# Tuning a nanobody against a *Staphylococcus equorum* DUF5776 protein

The target, a DUF5776 domain-containing protein or one domain of it: MTADKAFVTEINLNKIEGYVSHIPKSVEVIKKCKLYETISFNNDPIKTLKPGMTLDIVDLAFTDKLTPRLKTSDGYYLTANEKFVDIIN

The starting nanobody: QVQLQESGGGLVQPGGSLRLSCAASGRSISDLDASWFRQAPGKEREFVAVAGSDGGNAFYADSVQGRFTVSRDDAKNTVYLQMNSLKPEDTAVYYCAIGPTFSVRGLAAYWGQGTQVTVSS

Co-folded model of the target and the binder:
Amino acid sequence: MTADKAFVTEINLNKIEGYVSHIPKSVEVIKKCKLYETISFNNDPIKTLKPGMTLDIVDLAFTDKLTPRLKTSDGYYLTANEKFVDIIN
Amino acid sequence: QVQLQESGGGLVQPGGSLRLSCAASGRSISDLDASWFRQAPGKEREFVAVAGSDGGNAFYADSVQGRFTVSRDDAKNTVYLQMNSLKPEDTAVYYCAIGPTFSVRGLAAYWGQGTQVTVSS
């Protein structure tokens, strides 16, 4: 299996209504949600995120069903749904 | 070991249609995202389309939205790209890429060798 840099453009991602559409530098939690070790959220969350918390973001990744997830600088995942997070910067 | 074989490329007039196929062997792809990329001469490889494992979700580059349709037939371990209303700007080598990781910053995938699509009068 060969790793290669994806050329997924922000134009393609701007069609995902209700979700963060490009990699932000950071987000603020605006509604309670959870932080997970896996992109699928198929294990127990490692932490509850409360409104006002901020997280540094390094990637926008997609589940096998193409659900967007935000990847934090620590390598964890949270929802990319704009009901729960707001872009800072 | 996974191998991908693209087919269905060729020469077509503007406004025409082609259907690309990507047959996978060595592993079932039913639980993986399956995507198409293309590379025109002198340009960087660019995203075209991705189909999720559930068969219902797909994303498209703006330049092909409404004209191209990505699909899959997991029983045949095959991914398709139906290309309609083709334009000279669609001329490129088309690659399928199938694998467990799809993200803006990284793609871990198996890649085909590509199939040439030429749209010209």

The target site offers hydrophobic side chains (including Phe7, Ile11, Leu13, Ile23, Phe62 and Leu66), acidic ones (including Asp4, Asp59 and Asp64) and backbone groups that can form hydrogen bonds. Every structure and outcome here comes from computation rather than experiment.

Each step mutates the reference, meaning the best binder so far. Numbering runs sequentially along each chain, without an antibody scheme.

## 1. p.Ala58Leu

What would you expect p.Ala58Leu in CDR2 to do to binding strength?

Prediction: Probably weaken it. Ala58 only grazes target Leu66, and the leucine variant cannot be placed reliably on the target, so contacts offer no explanation.

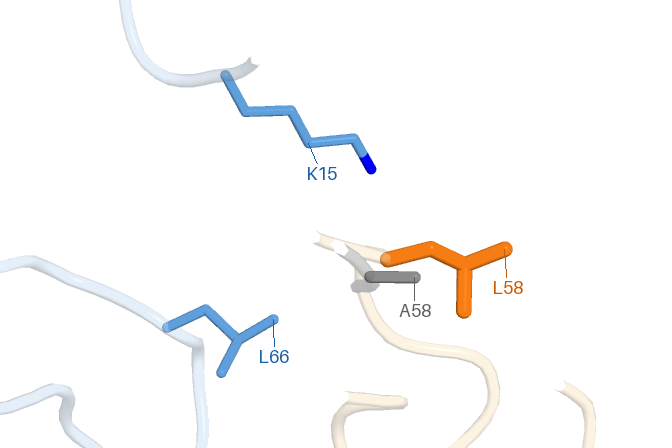
Close-up of p.Ala58Leu, with the old side chain gray, the new one orange, and target Lys15 and Leu66 blue. Throughout, dashed lines are the polar contacts of just the one model drawn; the text goes by what most predictions agree on, which may be fewer bonds.

## 2. p.Leu32Tyr

Does the CDR1 variant p.Leu32Tyr retain less predicted affinity than the reference?

Prediction: Yes, it retains less. Leu32 has no consistent target contact, and the tyrosine variant's binding position is uncertain, leaving the cause open.

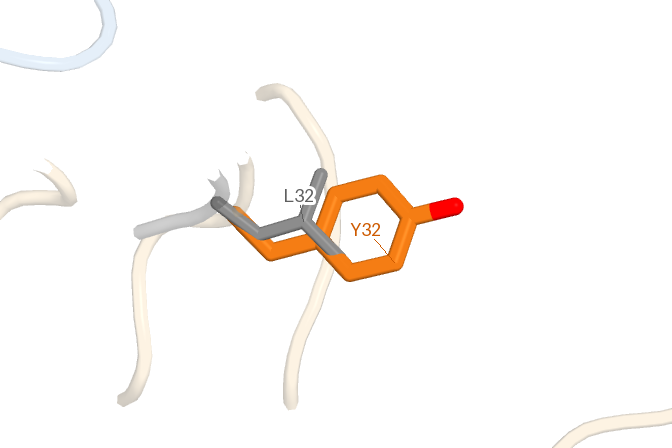
The p.Leu32Tyr variant laid onto the earlier pose, with no target residue close enough to draw.

## 3. p.Asp33Leu

Would p.Asp33Leu in CDR1 give a better modelled binder?

Prediction: Yes, a better one, which becomes the reference. Asp33 rests against target Asp64, while leucine also reaches Leu66. Replacing like-charge contact with hydrophobic packing plausibly helps. The pose shifts too: binder Phe59 meets target Leu13, binder Phe102 meets Ile11, and binder Gln65 hydrogen-bonds to Asn14.

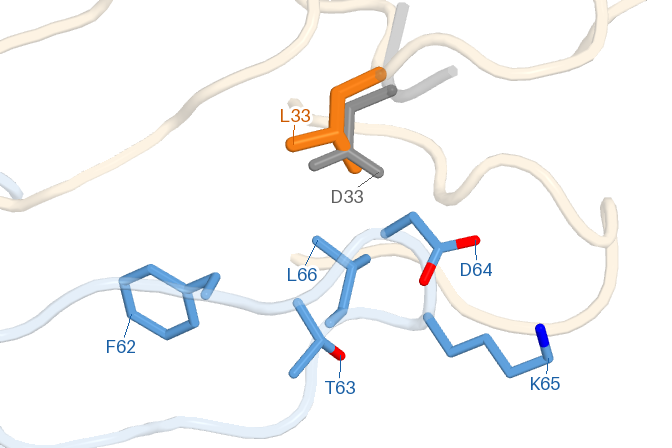
The p.Asp33Leu mutation beside target Asp64 and Leu66.

## 4. p.Val104Ile

Does p.Val104Ile in CDR3 push computed affinity up or down?

Prediction: Down. Valine touches target Ile23 and Leu60 and bonds to the Leu60 backbone. Isoleucine keeps all this, adding contacts with Ile11 and Phe62 and a backbone bond to Asp59. These gains do not explain the decline.

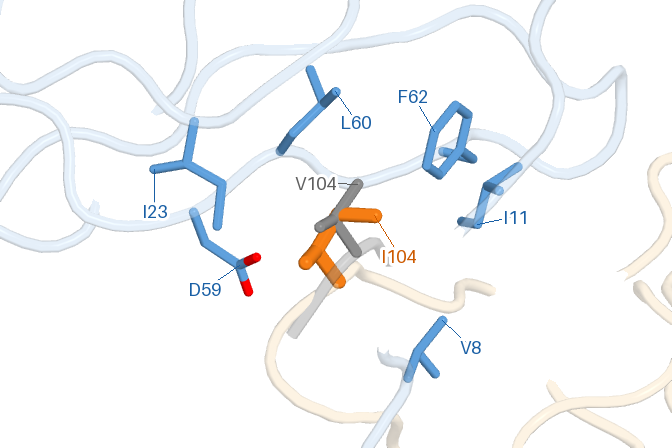
The p.Val104Ile mutation among target Ile11, Ile23, Leu60 and Phe62.

## 5. p.Arg105Tyr

Suppose p.Arg105Tyr enters CDR3. What happens to predicted binding?

Prediction: It decreases. Tyrosine keeps arginine's contacts with target Ile23 and Asp59 and adds Val58, but the pose moves and binder Gln65 loses its bond to Asn14. Removing positive charge beside Asp59 may outweigh the contacts gained elsewhere.

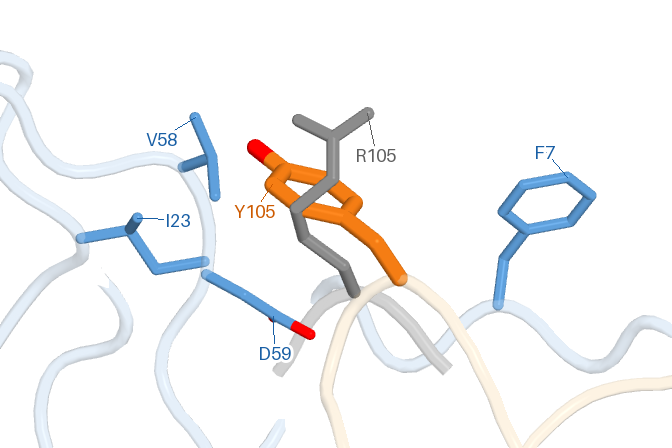
The p.Arg105Tyr mutation near target Ile23, Val58 and Asp59.

## 6. p.Val104Leu

Is modelled complex formation favoured or disfavoured by p.Val104Leu in CDR3?

Prediction: Favoured, and the mutation is carried forward. Leucine preserves valine's contacts and extends to target Ile11, Leu13, His22 and Phe62. Since isoleucine is equally large, shape probably matters: branching farther from the backbone may suit this largely hydrophobic patch.

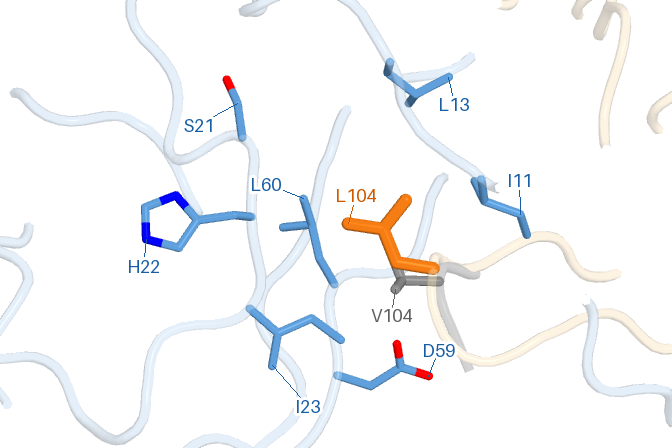
The p.Val104Leu mutation among target Ile11, Leu13, His22, Ile23 and Leu60.

## 7. p.Asn57Arg

How would you expect p.Asn57Arg in CDR2 to affect binding, if at all?

Prediction: It probably weakens it. Asparagine hydrogen-bonds to the backbone of target Lys65 and lies against Leu66, whereas arginine only brushes both. The pose shifts, and binder Ser53 loses its backbone pairing with Asp64. A short polar side chain seems to fit better.

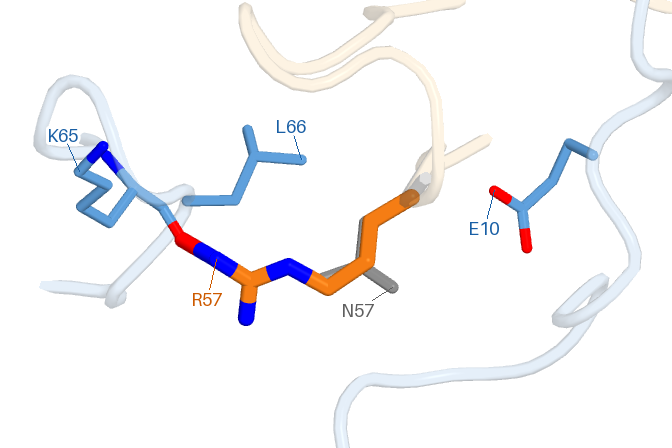
The p.Asn57Arg mutation near target Lys65 and Leu66, with the old binder laid onto the new pose.

## 8. p.Ala109Leu

Does the CDR3 variant p.Ala109Leu hold less computed affinity than the reference?

Prediction: Yes, less. Ala109 shares a backbone hydrogen bond with target Asp4. Leucine loses it and merely skims Thr2 and Ala3, perhaps because its bulk keeps the backbones apart.

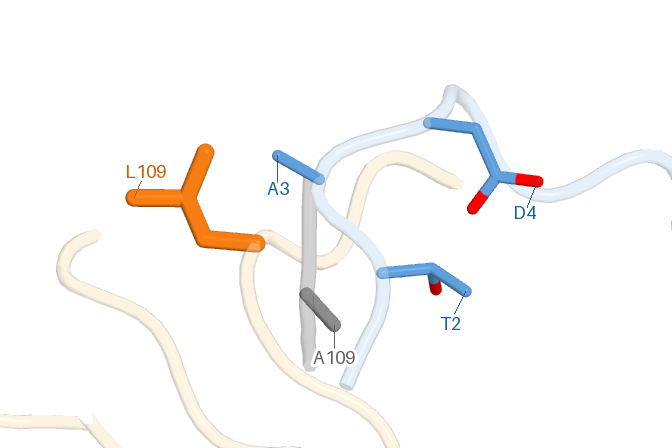
The p.Ala109Leu mutation beside target Thr2, Ala3 and Asp4.

## 9. p.Gly106Ala

Would p.Gly106Ala in CDR3 yield a better predicted binder?

Prediction: No, a roughly equivalent one, so the reference stays. Glycine hardly touches target Ala6, and alanine hardly touches Val8 and Asp59. Contacts lost elsewhere, including binder Phe37 with target Val8, apparently cost little.

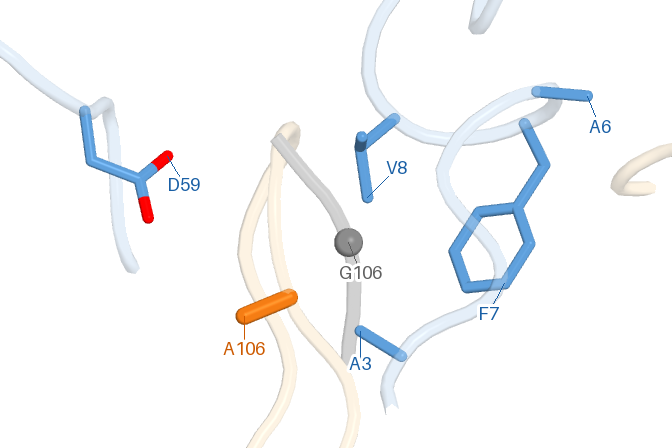
The p.Gly106Ala mutation near target Ala6, Val8 and Asp59.

## 10. p.Tyr110Ala

Which way does p.Tyr110Ala in CDR3 move modelled affinity?

Prediction: Neither way, it seems, and tyrosine stays. The ring contacts target Met1 and Thr2, while alanine keeps only Met1. Packing against this end of the target appears to contribute little.

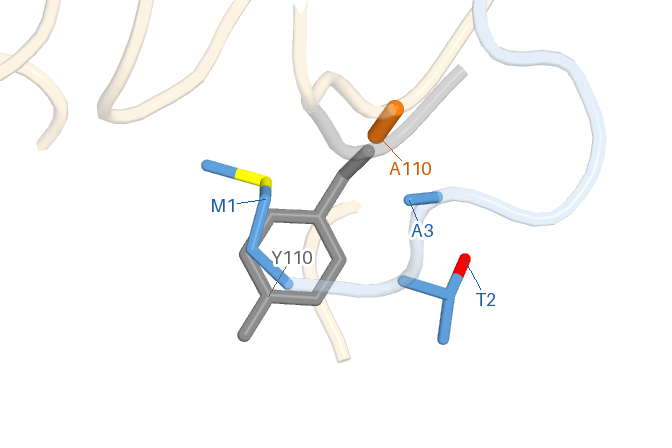
The p.Tyr110Ala mutation beside target Met1, Thr2 and Ala3.

## 11. p.Phe102Tyr

If p.Phe102Tyr is introduced in CDR3, what happens to computed binding?

Prediction: It decreases sharply. Tyrosine keeps phenylalanine's contacts with target Ile11 and Phe62 and adds Val8, but binder Leu104 loses Ile11 and binder Asp54 loses Lys65. The added hydroxyl may be poorly accommodated among nonpolar neighbours.

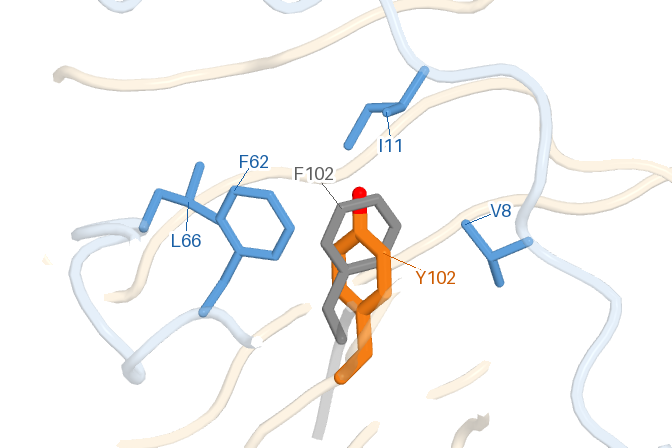
The p.Phe102Tyr mutation among target Val8, Ile11, Phe62 and Leu66.

## 12. p.Ser103Lys

Does p.Ser103Lys in CDR3 favour or disfavour the modelled complex?

Prediction: It strongly disfavours it. Both residues touch target Ala61, but lysine gives up serine's hydrogen bond to Asp59 and approaches target Lys71. The lost bond and like-charge repulsion probably both hurt. Binder Ala109 also loses its bond to Asp4.

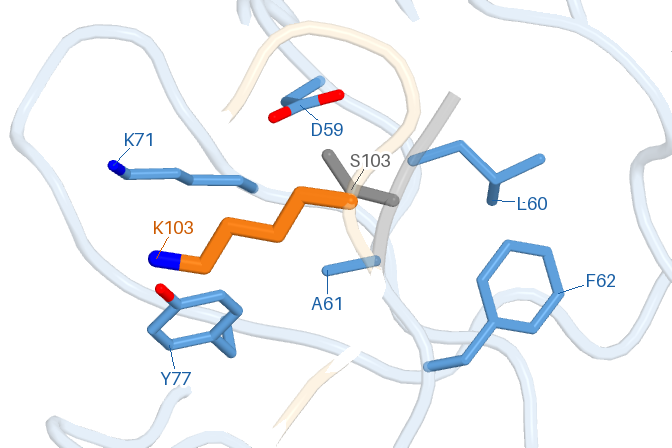
The p.Ser103Lys mutation near target Asp59, Ala61 and Lys71.

## 13. p.Ala109Ile

What do you expect p.Ala109Ile in CDR3 to do to binding strength?

Prediction: Probably weaken it. Isoleucine forfeits alanine's backbone bond to target Asp4 and makes only glancing contact with Ala3 and Asp4. Together with leucine's result, this suggests that room is limited here.

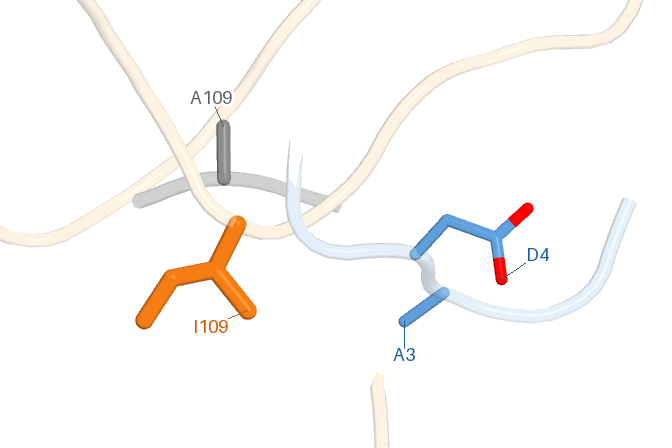
The p.Ala109Ile mutation beside target Ala3 and Asp4.

## 14. p.Gly106Leu

Does the CDR3 variant p.Gly106Leu retain less predicted affinity than the reference?

Prediction: No, about the same, and glycine stays. Where glycine grazes target Ala6, leucine settles against Phe7, and binder Asp62 gains contact with Asn14. Extra contacts do not automatically improve a design.

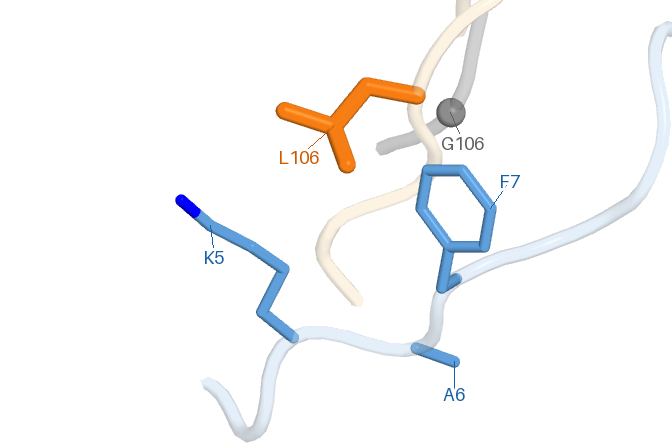
The p.Gly106Leu mutation beside target Lys5, Ala6 and Phe7.

## 15. p.Val50Phe

Would p.Val50Phe in CDR2 make a better modelled binder?

Prediction: No, a far worse one. Either side chain touches target Leu66, but with phenylalanine the pose shifts and binder Ser53 loses hydrogen bonds to target Asp64. The larger ring may wedge this region apart.

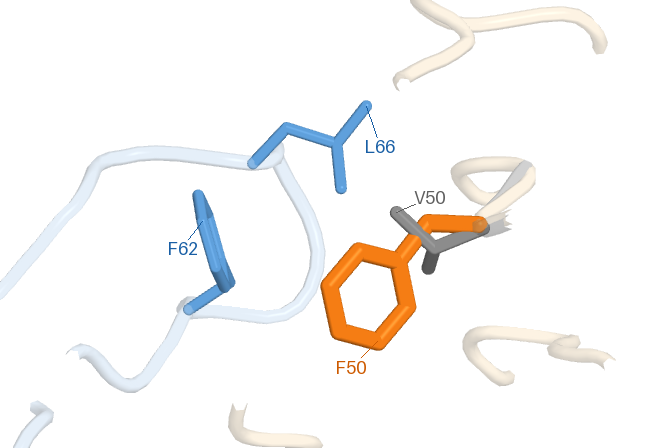
The p.Val50Phe mutation near target Phe62 and Leu66, with the old binder laid onto the new pose.

## 16. p.Ala108Arg

Does p.Ala108Arg in CDR3 send computed affinity up or down?

Prediction: Far up, making this the reference. Alanine scarcely reaches target Asp4. Arginine forms a salt bridge with it, hydrogen-bonds to its backbone and rests on Ala6, so length and positive charge plausibly both help.

The surroundings rearrange as well. Binder Phe37 and Arg45 meet target Phe7, and binder Arg105 pairs with the Thr9 backbone, while the losses include binder Ala109's bond to Asp4.

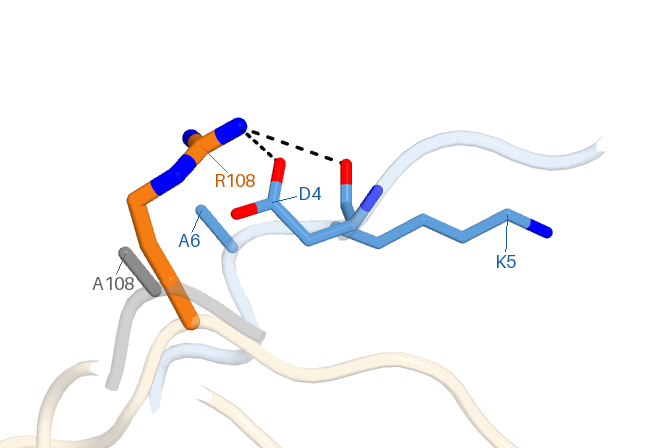
The p.Ala108Arg mutation beside target Asp4, Lys5 and Ala6.

## 17. p.Arg108Tyr

Suppose p.Arg108Tyr follows at the same position. What happens to predicted binding?

Prediction: It falls steeply. Tyrosine lies against target Asp4 and Lys5 but cannot form the salt bridge, and binder Phe37 and Arg45 lose Phe7. New backbone bonds nearby apparently fail to compensate, supporting a role for the charge.

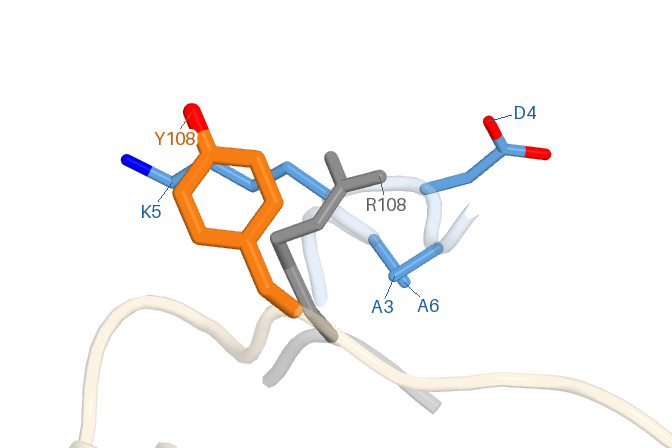
The p.Arg108Tyr mutation beside target Asp4, Lys5 and Ala6.

## 18. p.Gly106Arg

Is modelled complex formation favoured or disfavoured by p.Gly106Arg in CDR3?

Prediction: Disfavoured. Glycine now lightly brushes target Phe7, Val8 and Thr9. Arginine gains a salt bridge to Asp4, but binder Arg105 and Leu107 lose their backbone bonds to Thr9 and Phe7, respectively, as others form. Since an earlier reference tolerates leucine here, the pull toward Asp4 may disturb the loop more than bulk does.

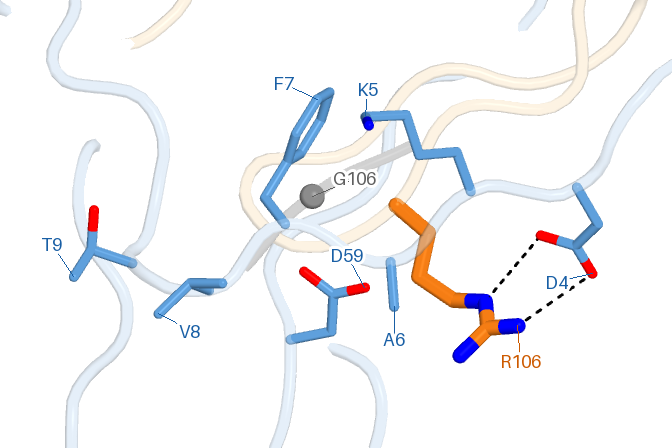
The p.Gly106Arg mutation near target Asp4, Phe7, Val8 and Thr9.

## The resulting design

The overall best combines p.Asp33Leu, p.Val104Leu and p.Ala108Arg. It is predicted to bind far better than the start, with a confidently modelled interface.

Its sequence: QVQLQESGGGLVQPGGSLRLSCAASGRSISDLLASWFRQAPGKEREFVAVAGSDGGNAFYADSVQGRFTVSRDDAKNTVYLQMNSLKPEDTAVYYCAIGPTFSLRGLRAYWGQGTQVTVSS

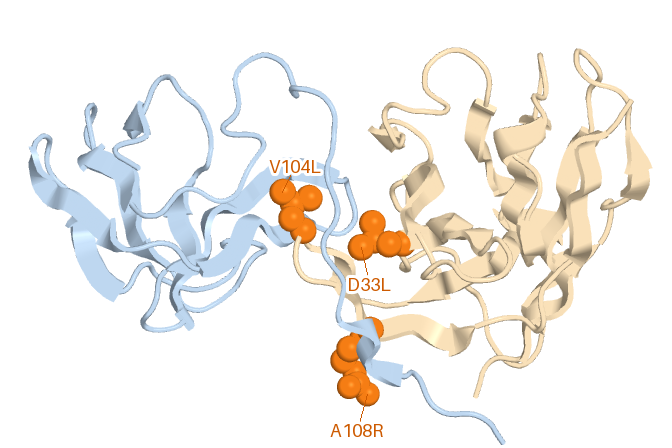
The whole final complex, target pale blue and binder pale orange, with side chains that differ from the start as orange spheres.

## What this target wants

The predictions favour a CDR3 that hydrogen-bonds along the target's backbone and presents well-matched side chains. That means Phe102 against target Ile11 and Phe62, small polar Ser103 and positive Arg105 beside target Asp59, Leu104 in the hydrophobic patch around target Ile23, and Arg108 paired with target Asp4. Binder position 109 appears to prefer a small residue.

Around target Asp64, Lys65 and Leu66, they favour a binder with nonpolar Leu33, compact Val50 and hydrogen-bonding Asn57. Binder Ser53 and Phe59 also make contacts there, although no step tests them.

The modelled results argue against bulk at binder positions 50 and 109, arginine at 57 and 106, lysine at 103, isoleucine at 104, and tyrosine at 102, 105 or 108. Tyrosine at 32 and leucine at 58 also fare worse, for unclear reasons. Alanine or leucine at 106 and alanine at 110 change little where tested. Overall, the predictions favour matching shape and charge over simply adding contacts.